The target is an HNH endonuclease signature motif containing protein from Sporomusa, possibly a single domain of it.

Target sequence: MMVTPIPKTPRVSDRKTFERCKSETCEVDGSPTYGIGPHHIITRGASGPDIPENLIQLCWTCHYVKIPAGKYSQDFLFGVVGRRLRKSGEECRKAVRRAMGYAVT

Starting nanobody, numbered sequentially along the chain: QVQLAESGGGLVQPGGSLRLSCSASGGTSELHAAGWYRQAPGKQRELVASIGLKGSPYTNYADSVKGRFTISRDNVEKRVYLEMNNLKPEDTAVYYCNALDARREYWGQGTQVTVSS

The two are predicted to dock like this:
């Protein structure tokens, strides 16, 4: 007997939350952001949700140079976001996984 | 690999003071930030205070501890301190030292702080 996979939750899209997570200051190094939008830690291509735990405001260099170069792990980025949200990086990752439809413990 | 060790917890009366210390040891990783979290029974672990170690010269405090707690660091000895003044029963929790480098989040084992008359 074959078990049918449980369908995943559609990607959480929330423009209001995305806009609320914008900041004039990079959360990693304090540099000006010049109005670029926040980065998704779990990317949109991987169904990353628009929730505060998944959105980090970065300057241009961090966003377009350091992230693609692999300078920062997801655990680091969740840890940075956790400081803004007053929770651990682990709790941020759990919130993101729950929003993506995964079981969390 | 970074290893964190806390000390300075204990039992104190309301209005009293404690000073927590966290030492970091291990590899040559460059720490980005350090801080203190706490967890009371039945609650989620929450940020108490954090301090930037690179490119971030500022401190950050939970609203409930502003004006009473002070985070500081000693770069030479690689220690982070939390001075806790005017302690209240609601400050009772296990306090954890926390640190970030570019690869991961690190935790100490925790130290109990109990504020009780």
């Amino acid at each position: 007997m074959m078990v049918t996979p449980i369908p995943k939750t559609p990607r959480v899209s929330d423009r209001k939350t995305f806009e609320r997570c914008k900041s004039e200051t990079c959360e990693v190094d304090g540099s000006p952001t010049y109005g670029i939008g926040p980065h998704h830690i779990i990317t949109r291509g991987a169904s990353g949700p628009d929730i505060p735990e998944n959105l980090i405001q970065l300057c241009w260099t961090c966003h377009y140079v350091k992230i693609p170069a692999g300078k920062y792990s997801q655990d680091f980025l969740f840890g940075v976001v956790g400081r803004r949200l007053r929770k651990s990086g682990e709790e941020c990752r759990k919130a993101v996984r729950r929003a993506m439809g995964y079981a969390v413990t | 690999q970074v290893q964190l060790a806390e000390s300075g917890g204990g039992l104190v009366q309301p209005g009293g003071s404690l000073r927590l210390s966290c030492s970091a040891s291990g590899g040559t990783s460059e720490l980005h930030a350090a801080g203190w979290y706490r967890q009371a029974p039945g609650k989620q672990r929450e940020l108490v205070a954090s301090i930037g170690l690179k490119g971030s010269p500022y401190t950050n405090y939970a609203d409930s501890v502003k004006g009473r707690f002070t985070i500081s660091r000693d770069n030479v000895e690689k220690r982070v301190y939390l001075e806790m003044n005017n302690l209240k029963p609601e400050d009772t929790a296990v306090y954890y030292c926390n640190a970030l480098d570019a690869r991961r989040e690190y935790w100490g084992q925790g130290t109990q702080v109990t504020v009780s008359s």

All structures and effects on binding described here are computed predictions, not measurements.

## Round 1: position 50

What does S to E at position 50, in the binder's CDR2, do? Predicted affinity is far lower. The serine rests against the target's R83, whereas the glutamate variant has no reliable binding pose. Despite the favorable charge, a longer, acidic side chain may not fit here.

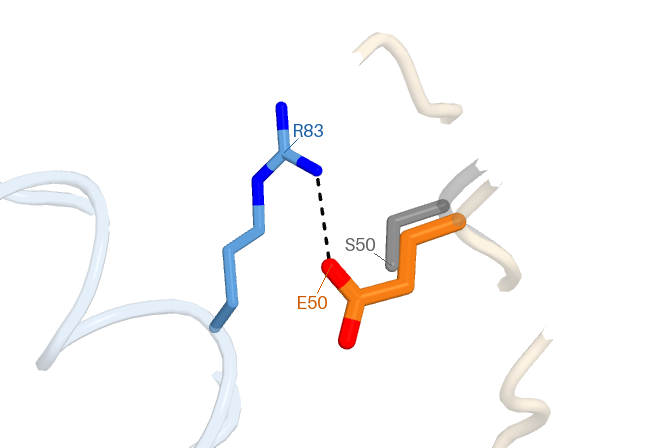
S to E at position 50 beside target R83, with the old side chain gray, the new one orange and target residues blue. The close-ups each come from a single predicted structure, whose polar contacts are dashed; the discussion ignores those that don't recur across predictions.

## Round 2: position 103

Does R to Q at position 103, in CDR3, matter? It is predicted to be neutral, and the starting design remains the running best. Both residues hydrogen-bond to target S73 through their backbone, which probably explains why the side chain makes little difference.

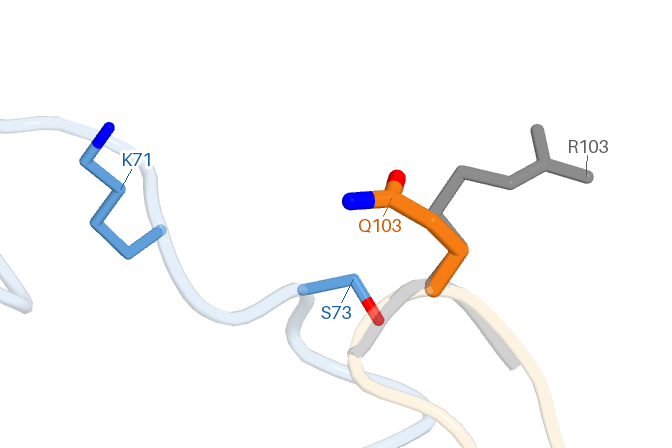
R to Q at position 103, with target K71 and S73.

## Round 3: positions 55 and 104

What comes of G to P at position 55 with R to G at position 104? The predicted effect is positive, and the pair enters the running best. Neither residue at 55 makes a lasting target contact here. Glycine at 104 grazes target S73 and D75, as arginine did, and also F76, while binder L47 loses a backbone hydrogen bond to target R86. These contacts do not explain the gain, and neither mutation can be credited alone.

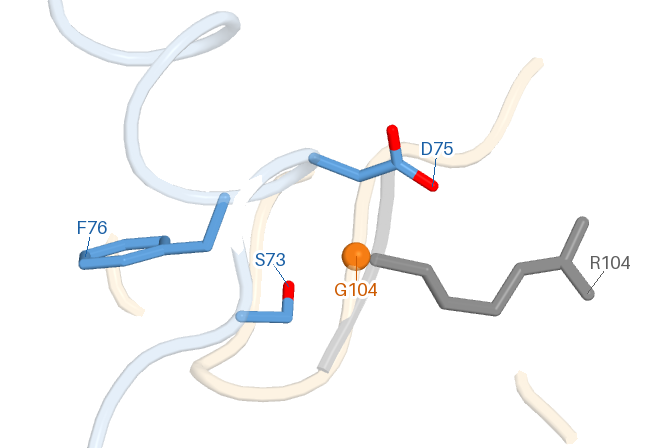
R to G at position 104, with target S73, D75 and F76.

## Round 4: position 100

How does L to Y at position 100, in CDR3, fare? It is predicted to destabilize the complex severely. The leucine nestles against F76, G79, V80 and R83, a largely nonpolar patch on a target helix. With tyrosine no dependable pose emerges, perhaps because the ring is too large.

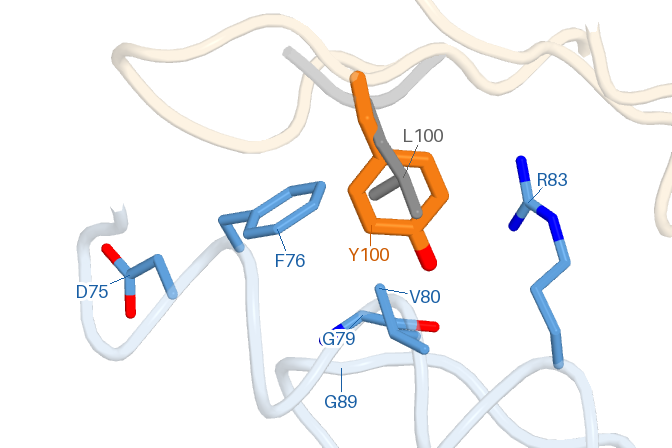
L to Y at position 100, overlaid on the earlier pose, with target F76, G79, V80 and R83.

## Round 5: positions 100 and 102

What about L to P at position 100 with A to V at position 102? This is a much poorer predicted binder, with no convincing pose. In the running best, L100 covers the helical patch, and A102 touches target Y72 and pairs backbones with S73. Proline could remove packing and distort the loop, but valine's share cannot be separated.

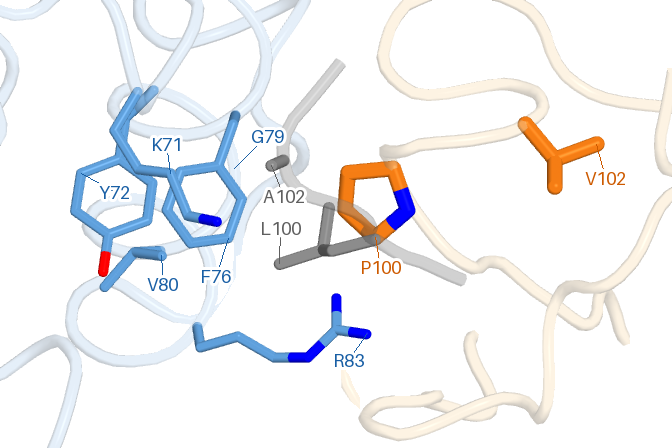
L to P at position 100 and A to V at position 102, overlaid on the earlier pose, near target Y72, F76 and V80.

## Round 6: position 100

What happens with L to E at position 100? Predicted affinity is much lower, and the binder's placement becomes uncertain. Although target R83 is close, burying a charge against F76 and V80 is probably costly.

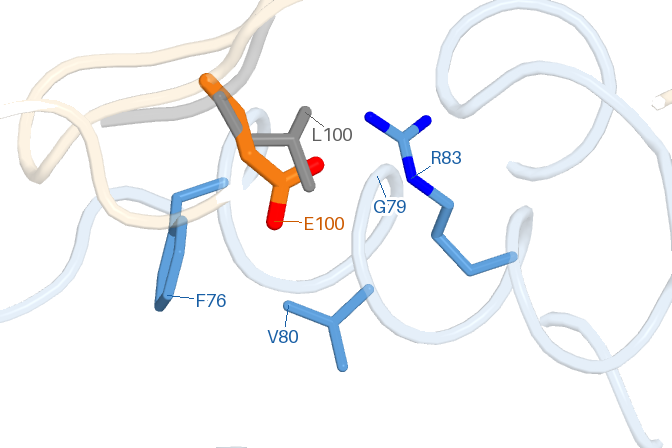
L to E at position 100, overlaid on the earlier pose, with target F76, G79, V80 and R83.

## Round 7: position 105

What follows from E to R at position 105, in CDR3? The mutation is predicted to be strongly deleterious, leaving no reliable pose. The glutamate lies near the like-charged target E90, but accepts hydrogen bonds from the backbone of G89 and E90. Arginine cannot accept them and might also be repelled by target R83.

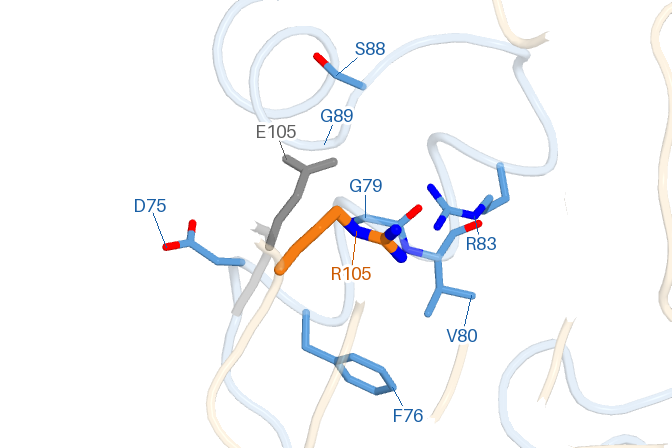
E to R at position 105, overlaid on the earlier pose, near target R83, S88 and G89.

## Round 8: position 104

How does G to W at position 104 turn out? The predicted effect is sharply negative, with no trustworthy pose. Glycine only skims target S73, D75 and F76. The flexible arginine was accommodated here, so a rigid, bulky ring may be the difficulty.

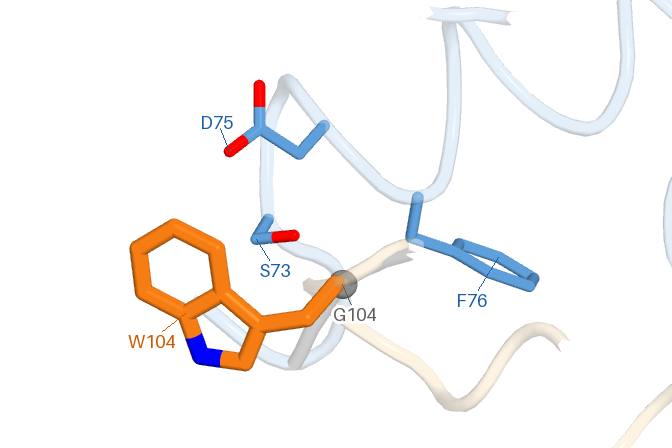
G to W at position 104, overlaid on the earlier pose, with target S73, D75 and F76.

## Round 9: positions 33 and 100

What do A to N at position 33, in CDR1, and L to M at position 100 do together? They make a far poorer predicted binder. Position 33 still just brushes target R83, and methionine reaches the same helical patch as leucine. Elsewhere, binder H32 loses contact with target V28, and binder E105 loses its hydrogen bond to target E90. The fit may have shifted, through either mutation.

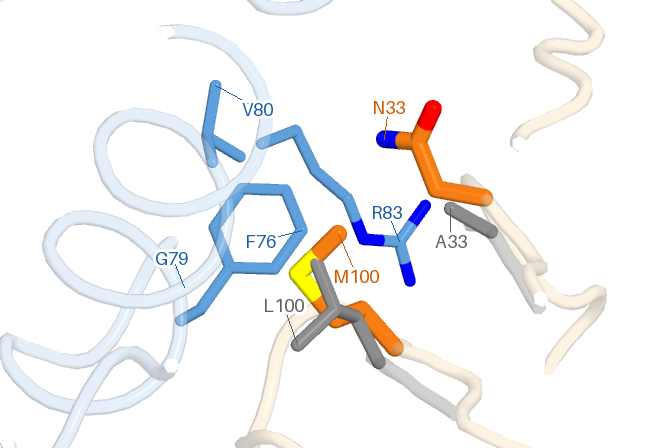
L to M at position 100 and A to N at position 33, with target F76, G79, V80 and R83.

## Round 10: position 102

What is the effect of A to F at position 102? Predicted affinity is higher, and this becomes the running best. Phenylalanine keeps the contact with target Y72 and the backbone pairing with S73, and also reaches F76. The added aromatic packing is the likely source of the gain.

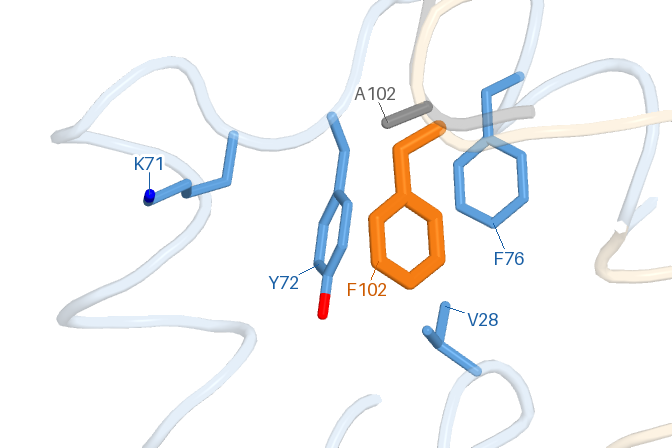
A to F at position 102, with target V28, K71, Y72 and F76.

## Round 11: position 98

How does the complex respond to N to D at position 98, in CDR3? The mutation is predicted to destabilize it. A hydrogen bond to target R83 becomes a salt bridge, and binder E105 also pairs with R83 while losing its hydrogen bond to the target's E90 backbone. The new charge pairs may not repay that loss and the cost of shedding water.

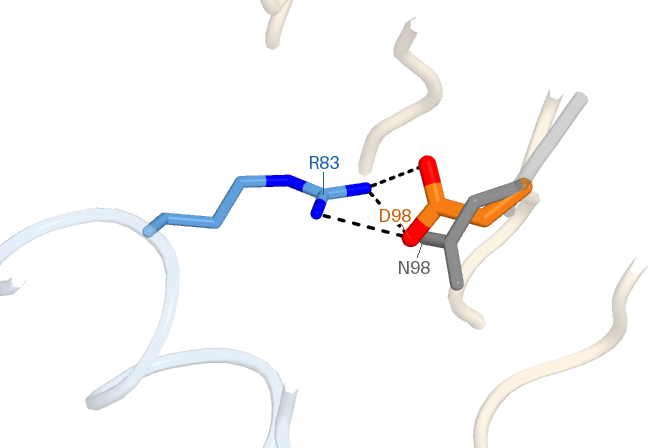
N to D at position 98, with target R83.

## Round 12: positions 55 and 104

What results from P to Y at position 55 with G to M at position 104? Predicted affinity is far lower, and no credible pose is found. In the running best, P55 now leans on target D29, while G104 lightly touches S73, D75 and F76. Either larger side chain could disturb the fit.

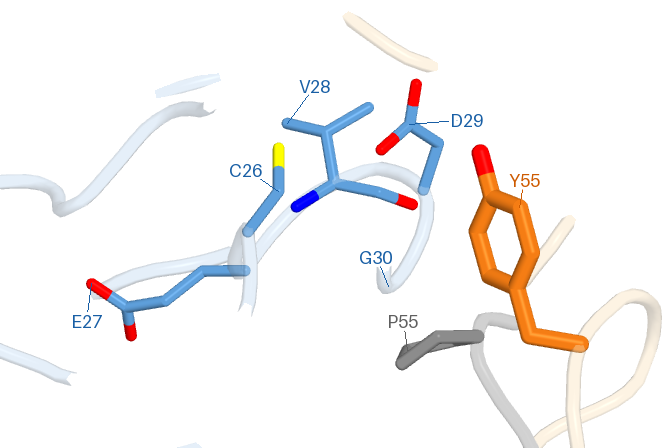
P to Y at position 55, overlaid on the earlier pose, with target C26 through G30.

## Round 13: positions 100 and 102

How do L to I at position 100 and F to W at position 102 compare with the running best? The pair is predicted to be deleterious. Isoleucine keeps target F76, G79 and V80 but misses R83; tryptophan keeps Y72 and S73 but misses F76. Either loss could matter, suggesting that shape counts as well as hydrophobicity.

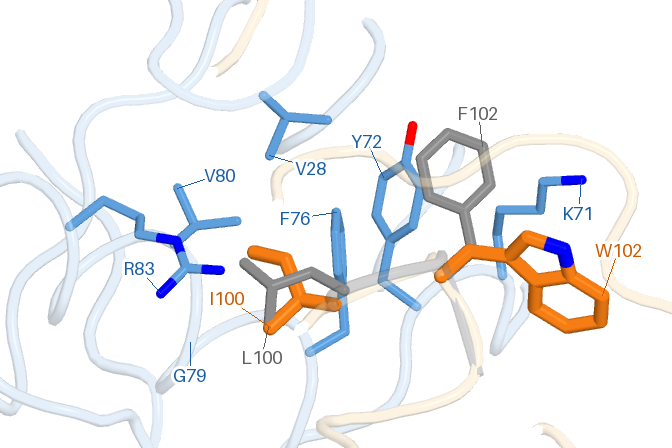
L to I at position 100 and F to W at position 102, near target Y72, F76 and R83.

## Round 14: positions 101 and 104

What about D to M at position 101 with G to Y at position 104? The predicted effect is strongly negative, and the pose is unresolved. Both original residues make only glancing contact near target F76. Tyrosine may cause the same trouble as tryptophan at 104, though methionine could contribute.

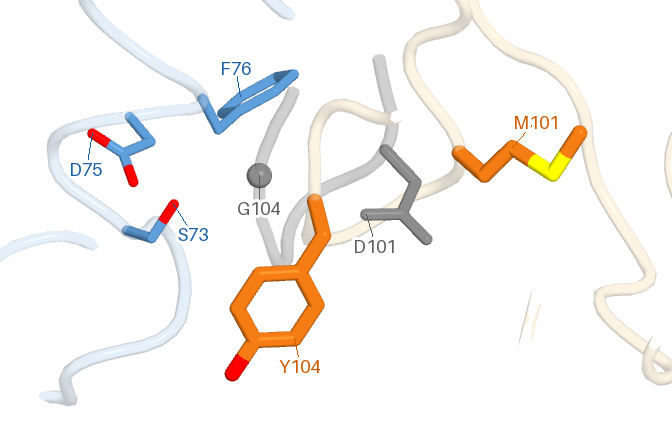
D to M at position 101 and G to Y at position 104, overlaid on the earlier pose, with target S73, D75 and F76.

## Round 15: positions 32 and 50

What do H to Y at position 32, in CDR1, and S to N at position 50 bring? Together they are predicted to be neutral and are not kept. Tyrosine retains target V28 and F76, adding V80 and a hydrogen bond to the E27 backbone. Asparagine hydrogen-bonds to target R83, while binder Y37 gives up its bond to R83 and gains one to the target's S88 backbone. Gains and losses may cancel.

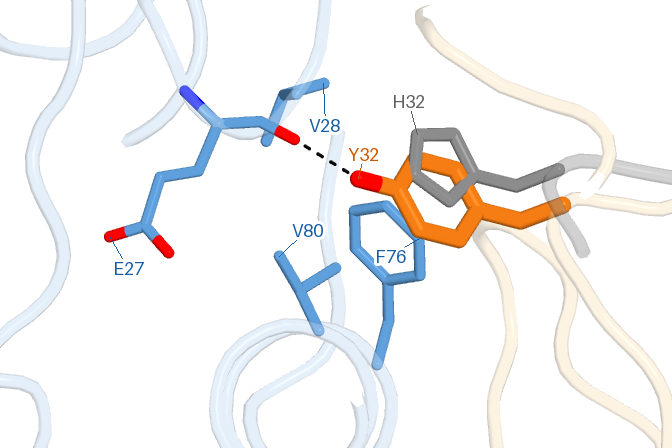
H to Y at position 32, with target E27, V28, F76 and V80.

## Round 16: position 100

What does L to Q at position 100 do? It gives a much poorer predicted binder with no settled pose. Glutamine is near leucine in size and uncharged, so polarity itself seems ill suited to target F76 and V80.

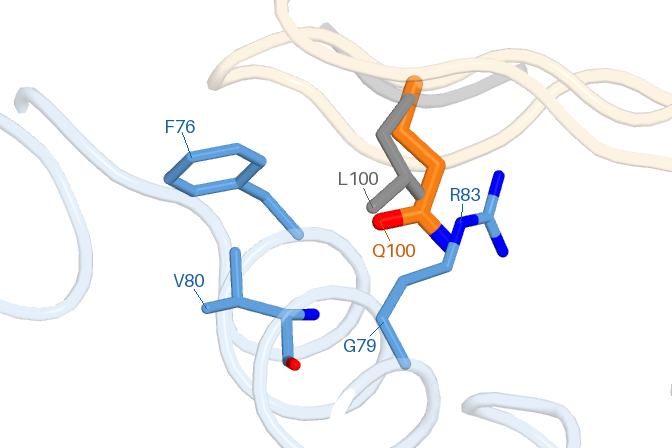
L to Q at position 100, overlaid on the earlier pose, with target F76, G79, V80 and R83.

## Round 17: position 101

How does D to T at position 101 fare? It is predicted to be beneficial and joins the running best. Both residues merely graze target F76, so the contacts offer no explanation. Removing a charge near the nonpolar patch, or steadying CDR3, might help.

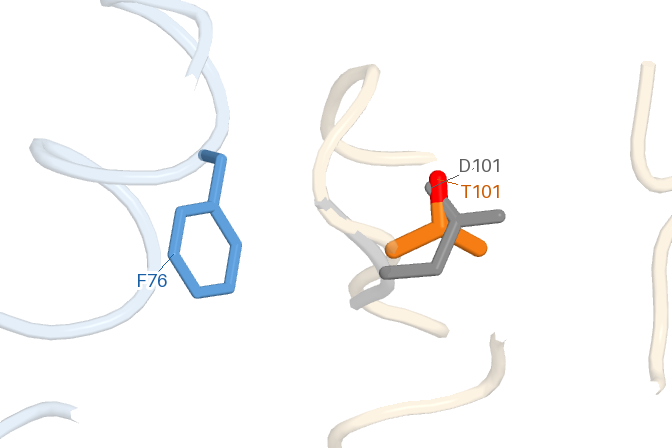
D to T at position 101, with target F76.

## Round 18: position 100

What comes of L to R at position 100? The mutation is predicted to destabilize the complex greatly, and no reliable pose remains. Arginine would replace leucine's nonpolar packing with a positive charge beside the target's own R83.

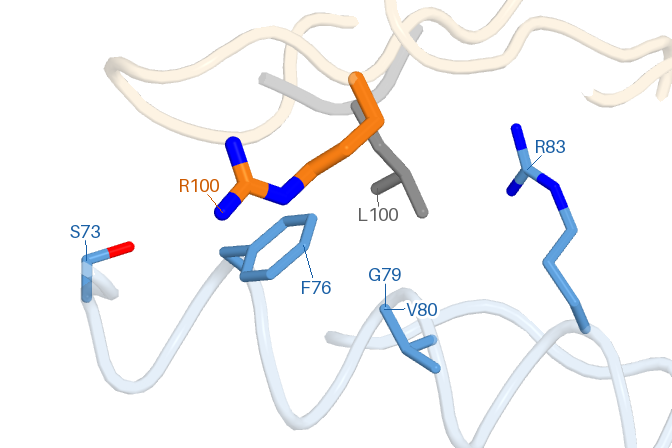
L to R at position 100, overlaid on the earlier pose, with target S73, F76, G79, V80 and R83.

## Round 19: position 102

What happens with F to A at position 102? Predicted affinity is lower, so phenylalanine stays. Alanine keeps target Y72 and the backbone pairing with S73 but loses K71 and F76. Contacts shift elsewhere too, with binder H32 leaving target V28 and binder Y37 leaving target K87. This supports the ring's role inferred in round 10.

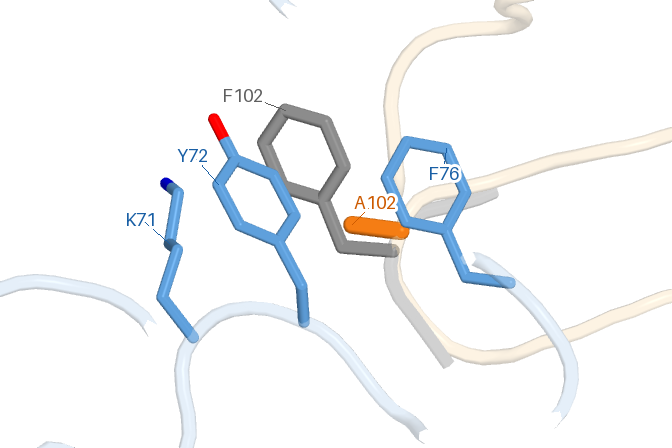
F to A at position 102, with target K71, Y72 and F76.

## The overall best

The design from round 17 is the best, a far better predicted binder than the start. It carries G to P at position 55, D to T at position 101, A to F at position 102 and R to G at position 104.

Its sequence: QVQLAESGGGLVQPGGSLRLSCSASGGTSELHAAGWYRQAPGKQRELVASIGLKPSPYTNYADSVKGRFTISRDNVEKRVYLEMNNLKPEDTAVYYCNALTFRGEYWGQGTQVTVSS

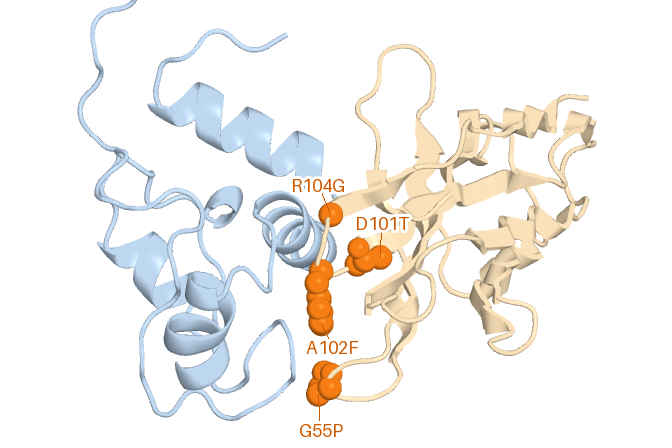
The final complex, with the target pale blue, the binder pale orange and the changed side chains as orange spheres.

## What the target wants

The predictions favor an interface carried mainly by the binder's CDR3: leucine at 100 against target F76, G79, V80 and R83, phenylalanine at 102 against K71, Y72 and F76, and glutamate at 105 bonded to the backbone of G89 and E90. The loop's backbone from 102 to 104 holds target S73, with glycine favored at 104 and threonine at 101. Target R83 suits neutral polar partners, namely binder Y37, S50 and N98. Around this core, binder H32 meets target V28 and F76, and framework residues L47, Y61 and W107 contact the target's R86 to S88 loop.

The predictions disfavor replacing leucine at 100, particularly with polar, charged or aromatic residues, as well as acids at 50 or 98, arginine at 105 and large hydrophobic side chains at 104.